# A minibinder for a FidL-like membrane protein

The binder covered a mostly β-stranded surface of a FidL-like membrane protein from Enterobacterales, along with the loops at its edges. The 64-residue starting design laid a long helix, a short helix and a strand against this surface, and a loop led on to a second strand.

Target sequence: MRYTKIWLILALNLMITGAALAWYFYTPPLSVACNGYLTFSDKRDSHDFTFDGEVIMQFHPNKTGYITLNGNVENAPNHWEVSRQEMFKWRHVEGELYEIVIQKVERFGHDAMPPGVFEKYVAGLTQGKKRLLAIERTPHDALVISNFYSPVLVCTE

Starting design: MKFTKEELLELKKEAKEILFSMTPEELKNVAIITPMYPDPDDGLPPSKEIVLKVGDKEVRRLKR

Nothing here was measured: the structures were predicted, and every effect on binding was a computational judgment of the modelled interface. Each trial altered the parent sequence, meaning the best design up to that point. Residues belong to the binder unless labelled as the target's.

## Lys12→Leu

Lys12, in the first helix, lay against target Ser150. With leucine there, predicted binding held about steady, and the parent sequence was kept. Leu12 reached target Tyr149, Ser150 and Pro151, but Ile32 let go of target Val152. The wider nonpolar contact apparently brought no net gain.

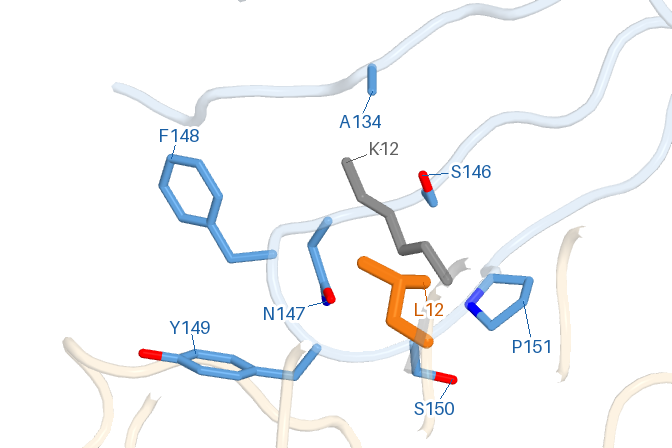
Lys12→Leu beside target Tyr149, Ser150 and Pro151, with the old side chain gray, the new one orange and target residues blue. The close-ups each come from a single predicted structure, whose polar contacts are dashed; the text goes by what most predictions agree on, which may be fewer bonds.

## Val30→Asn + Leu44→Met

Val30, in the first strand, rested on target Val154, while loop residue Leu44 had no lasting contact. The variant's predicted affinity sank below that of the parent sequence. The binder shifted, bringing Met44 against target Arg44, His47, Lys120 and Tyr121, while Asn30 only grazed target Val154. A polar amide probably suited that hydrophobic spot poorly, though neither substitution was tested alone.

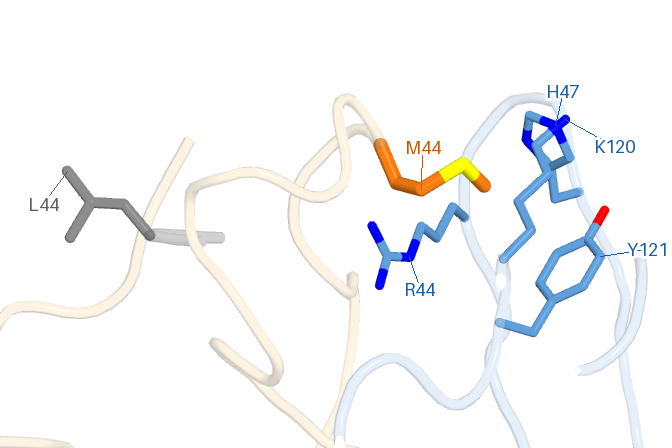
Leu44→Met near target Arg44, His47, Lys120 and Tyr121, with the old binder overlaid on the new pose.

## Lys28→Asn + Ile33→Pro

Lys28, in the second helix, brushed target Tyr37 and Thr156, and strand residue Ile33 sat on target Thr39. Against the target, the variant was predicted to perform worse than the parent sequence. No reliable bound arrangement emerged. Proline lacks a backbone NH and may have disrupted the strand, but that remained a guess.

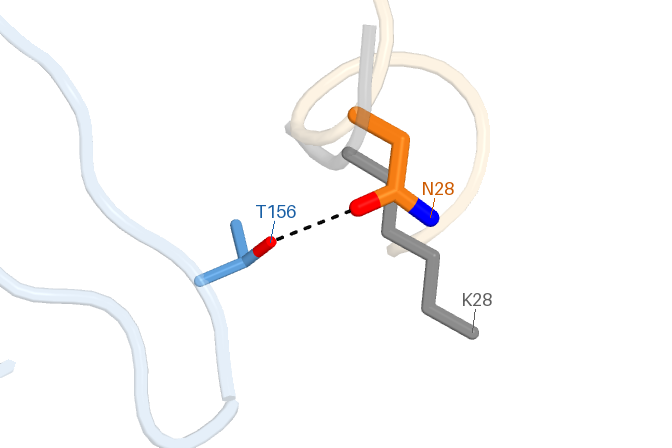
Lys28→Asn with target Thr156.

## Leu8→Lys + Leu19→Gln

Both leucines belonged to the first helix: Leu8 met target Phe148 and Tyr149, and Leu19 met target Val144, Pro151 and Val154. Computed affinity after the substitutions stood far below that of the parent sequence. The binder could not be placed with confidence. Putting charged and polar groups against two hydrophobic patches likely removed much of the helix's hold.

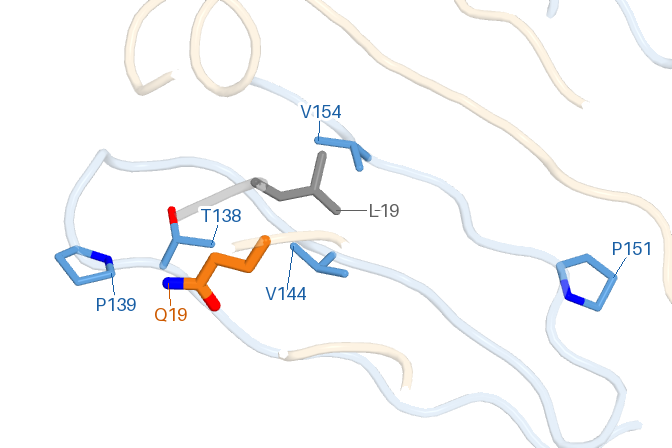
Leu19→Gln with target Val144, Pro151 and Val154.

## Pro24→Leu + Met36→Ile

Pro24, in the second helix, touched target His140, and loop residue Met36 skimmed target Phe40 and its neighbors. Modelled binding barely moved, so the parent sequence stayed. Leu24 contacted target Thr156 instead, and Ile36 settled on target Phe40 and Val122. Both sites seemed to tolerate these nonpolar replacements, unless a gain masked a loss.

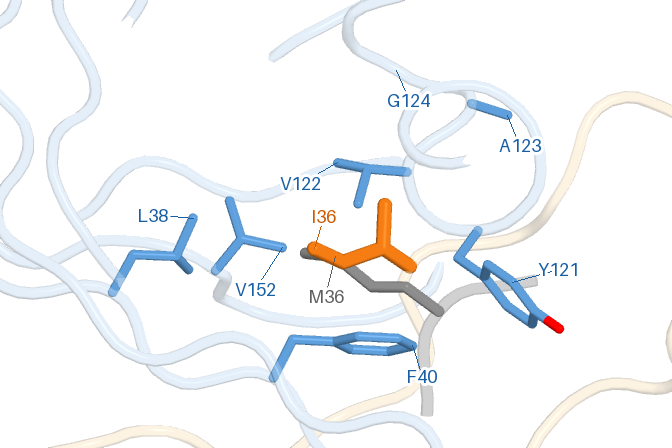
Met36→Ile near target Phe40 and Val122.

## Ala31→Glu + Ile32→Met

In the first strand, Ala31 lightly touched target Tyr37 and Thr39, while Ile32 spanned target Pro151 through Val154. The variant's expected affinity fell below that of the parent sequence. Glu31 leaned on target Thr39 and Met32 formed a backbone hydrogen bond with it, but of isoleucine's partners only target Pro151 remained. Flexible methionine may have filled this site less well than branched isoleucine.

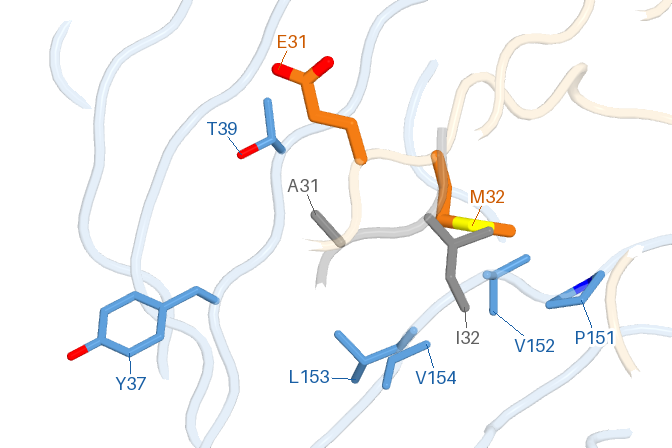
Ala31→Glu + Ile32→Met with target Thr39 and Pro151 through Val154.

## Lys16→Leu + Asp41→Ala

Lys16, in the first helix, formed a salt bridge with target Glu136, and loop residue Asp41 made no consistent contact. In the model, the variant performed better against the target, and it became the parent sequence. Leu16 lay on target Pro151, Phe20 gained contact with target Glu136, and Ala41 stayed clear of the target. Extending the hydrophobic face plausibly outweighed an exposed salt bridge, although removing the Asp41 charge could also have helped.

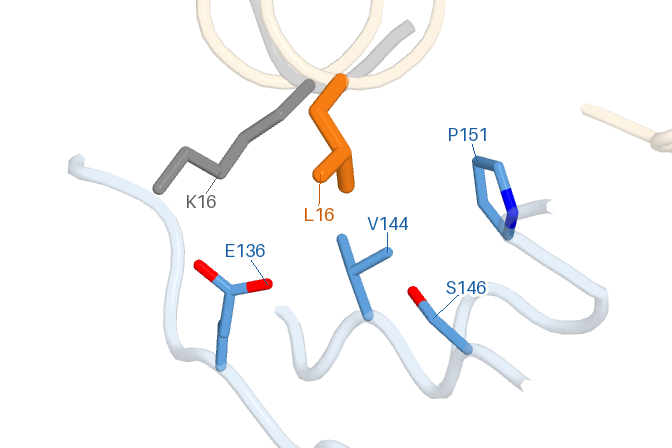
Lys16→Leu with target Glu136 and Pro151.

## Leu27→Phe + Asn29→Met

In the second helix, Leu27 sat on target Ala142 and Val154, and Asn29 grazed target Tyr37. Predicted affinity ended up below that of the parent sequence. Phe27 kept both partners and added target Thr138, while Met29 found none. These contacts did not explain the decline.

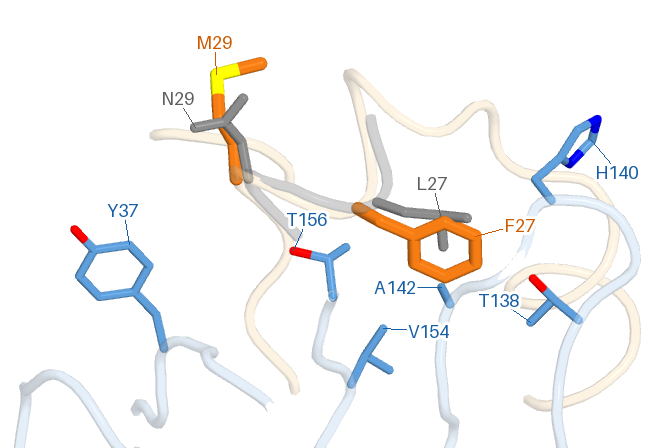
Leu27→Phe + Asn29→Met with target Tyr37, Thr138, Ala142 and Val154.

## Met22→His + Tyr37→Leu

Met22, between the helices, just reached target His140, and Tyr37, in the long loop, lay against target Tyr149. With both replaced, modelled binding dropped sharply. His22 remained marginal, but Leu37 moved to target Leu38 and Val152, and Leu27 lost target Ala142. Giving up the aromatic pairing may have let the loop slip.

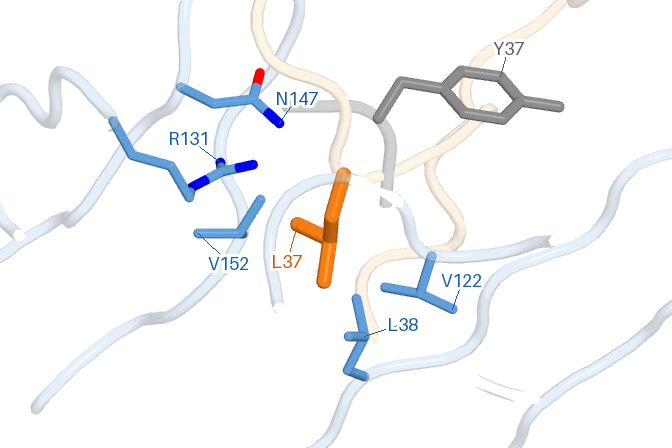
Tyr37→Leu near target Leu38 and Val152, with the old binder overlaid on the new pose.

## Pro35→Thr

Loop residue Pro35 only skimmed target Phe40 and Ser41. The threonine variant's computed affinity slipped below that of the parent sequence. Thr35 met target Ser41 and Lys43, and new backbone hydrogen bonds formed nearby. However, Pro40 left target Phe148 and Tyr149, and Asp42 lost its salt bridge to target Arg131. The rigid proline probably helped aim the rest of the loop.

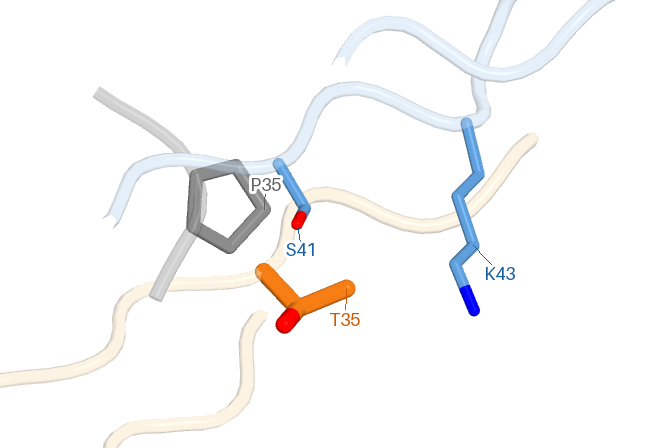
Pro35→Thr near target Ser41 and Lys43, with the old binder overlaid on the new pose.

## Lys12→Ile

In this parent sequence, Lys12 hydrogen-bonded to the backbone of target Asn147 and lay along target Tyr149 and Ser150. The isoleucine variant was predicted to perform far worse. It yielded no dependable pose. Leucine had been tolerated, albeit in the earlier parent sequence, so losing the charge seemed an incomplete explanation; isoleucine's β-branch may have fitted this helical site badly.

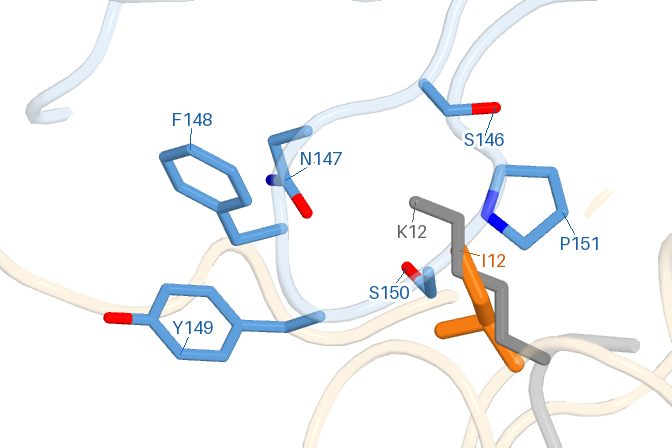
Lys12→Ile with target Asn147, Tyr149 and Ser150.

## Thr34→Val + Met36→Ala

Thr34, in the first strand, loosely touched target Thr39 through Ser41 and Ser150 through Val152, while Met36 brushed target Phe40 and Val122. Expected affinity afterward stood below that of the parent sequence. Val34 made backbone hydrogen bonds with target Thr39 and Ser41, and Ala36 with target Ser41. Alanine was perhaps too small to reach the hydrophobic patch, though the lost threonine hydroxyl could also have mattered.

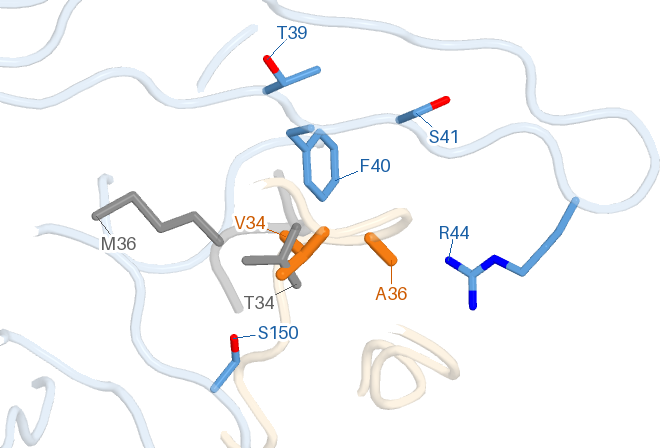
Thr34→Val + Met36→Ala with target Thr39, Phe40 and Ser41, the old binder overlaid on the new pose.

## Ile32→Tyr

Ile32 nestled against target Pro151, Val152 and Leu153. With tyrosine in its place, predicted binding dropped steeply. Tyr32 made only glancing contacts, Ile33 came off target Thr39, and Leu27 came off target Ala142. The ring was likely too bulky, and together with the methionine result this suggested a site shaped for a compact, branched side chain.

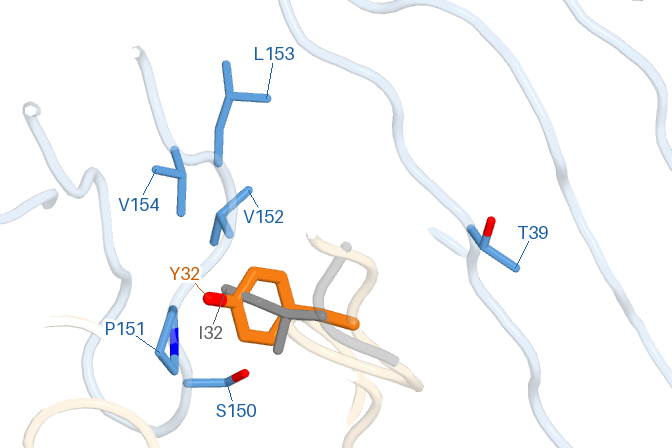
Ile32→Tyr with target Thr39, Pro151, Val152 and Leu153.

## Met36→Pro + Leu44→Tyr

Both loop residues had only faint contacts, Met36 with target Phe40 and Val122, and Leu44 with target Arg44 and Tyr149. The variant's modelled affinity rose above that of the parent sequence, which it replaced. Pro36 fitted against target Phe40, Asp42, Tyr121 and Val122. Tyr44 lay on target Ala123, its backbone hydrogen-bonding to target Tyr149, and Tyr37 gained a hydrogen bond to target Arg44. A stiffer, better-seated loop was a plausible cause, but the credit could not be divided.

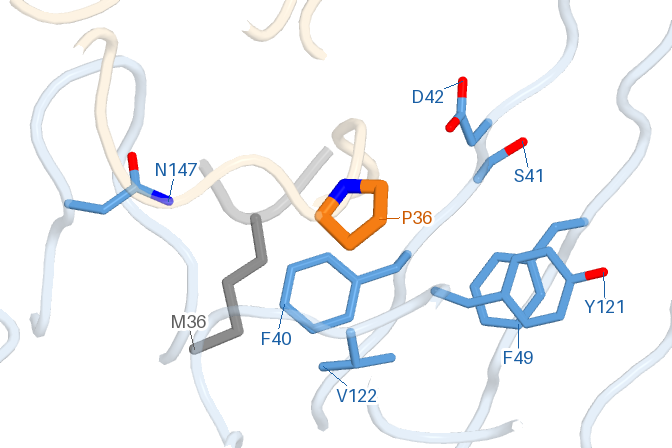
Met36→Pro with target Phe40, Asp42, Tyr121 and Val122.

## Phe20→His + Asp39→Glu

Phe20, in the first helix, covered target Glu136, Arg137 and Thr138, and loop residue Asp39 formed a salt bridge with target Arg131. Against the target, the variant performed far worse than the parent sequence in the prediction. His20 hydrogen-bonded to target Glu136 but left target Arg137. Glu39 lost the salt bridge despite keeping the charge, and Tyr37 lost its hydrogen bonds to target Asp42 and Arg44. Either a more polar ring or an overlong acid could have been responsible.

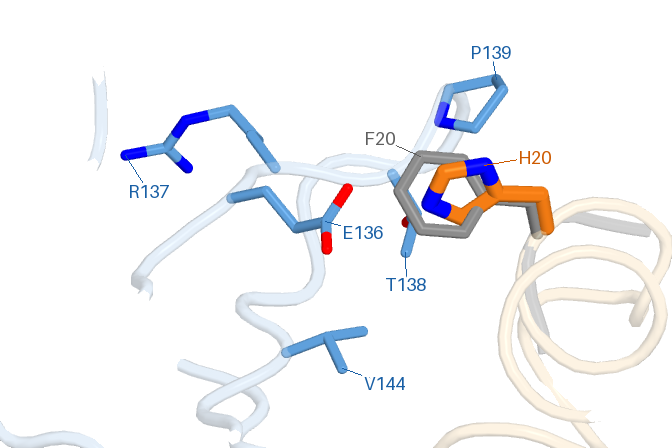
Phe20→His with target Glu136, Arg137 and Thr138.

## Leu16→Phe + Val30→Leu

Leu16 rested on target Pro151, and Val30 on target Val154. Computed affinity with the larger side chains stood far below that of the parent sequence. Phe16 spread onto target Glu136, Val144 and Ser146, and Leu30 kept valine's partner. Meanwhile Phe20 lost target Glu136 and Arg137, and Leu27 lost target Ala142. The added bulk apparently displaced well-placed neighbors.

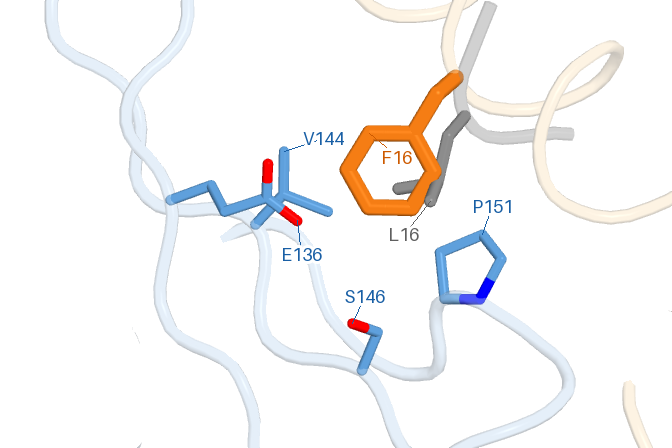
Leu16→Phe with target Glu136, Val144, Ser146 and Pro151.

## Pro24→Ala + Pro35→Gly

Pro24 contacted target His140, and Pro35 grazed target Phe40 and Ser41. Without the two prolines, binding dropped in the model. The replacements kept the same partners, but Pro36 left target Tyr121 and Val122, and Tyr37 lost its hydrogen bond to target Asp42. Glycine probably loosened the loop, consistent with the earlier threonine result.

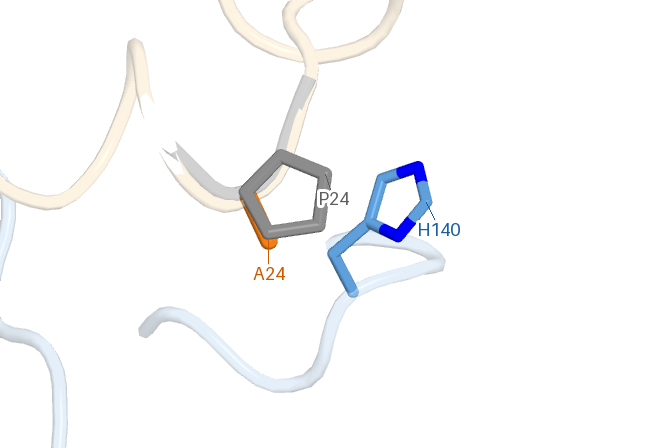
Pro24→Ala with target His140.

## Lys28→Ile + Ile32→Tyr

Lys28 lightly touched target Tyr37 and Thr156, while Ile32 sat on target Pro151, Val152 and Leu153. The variant's predicted affinity sank far below that of the parent sequence. Ile28 had no stable partner, Tyr32 merely skimmed target Thr39 through Ser41, and Thr34 lost its backbone hydrogen bond with target Ser41. Tyrosine alone had already caused a large loss, making it the likely culprit.

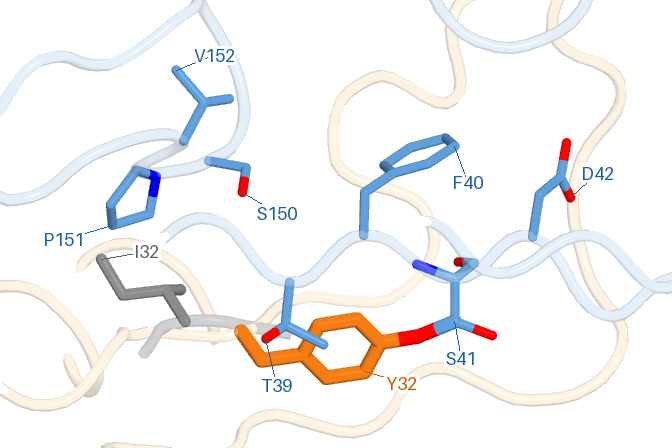
Ile32→Tyr with target Thr39 through Ser41, Pro151 and Val152.

## Lys48→Met

Lys48, late in the long loop, had no persistent contact with the target. The methionine variant was predicted to perform better and became the parent sequence. Met48 lay against target Tyr149, Leu8 gained target Phe148, and Pro36 exchanged target Val122 for target Phe49. An uncharged, flexible thioether likely suited the aromatic ring better than lysine had.

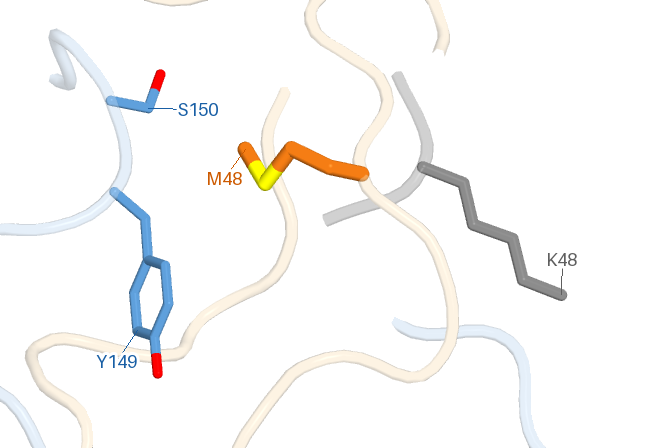
Lys48→Met with target Tyr149 and Ser150.

## The best design

The best design carried Lys16→Leu + Met36→Pro + Asp41→Ala + Leu44→Tyr + Lys48→Met. It was predicted to bind far better than the starting design, with a confidently modelled interface.

Final sequence: MKFTKEELLELKKEALEILFSMTPEELKNVAIITPPYPDPADGYPPSMEIVLKVGDKEVRRLKR

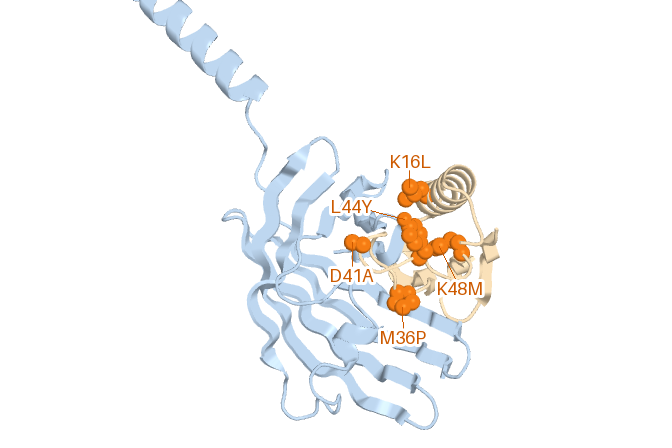
The final complex, with the target pale blue, the binder pale orange and the side chains that differ from the start as orange spheres.

## What the target wants from a binder

The predictions favored a close-fitting hydrophobic face over target Pro151 through Val154, supplied by Ala15, Leu16, Leu19, Leu27, Val30 and Ile32, with Phe20 covering target Glu136 through Thr138. They also favored surrounding target Phe148 and Tyr149 with nonpolar and aromatic groups: Leu8, Tyr37, Pro40, Tyr44, Pro45 and Met48. Lys12 added hydrogen bonds to the target backbone there.

In the loop, the models preferred rigid prolines at positions 35 and 36, with the short acids Asp39 and Asp42 facing target Arg131 and, for Asp42, target Lys129.

The clearest things to avoid, each isolated by a single substitution, were tyrosine at 32, isoleucine at 12 and threonine at 35. Paired substitutions also argued against polar residues at 8, 19 and 30, and extra bulk at 16, 27 and 30. New local contacts often went unrewarded in the predictions when established ones were lost elsewhere.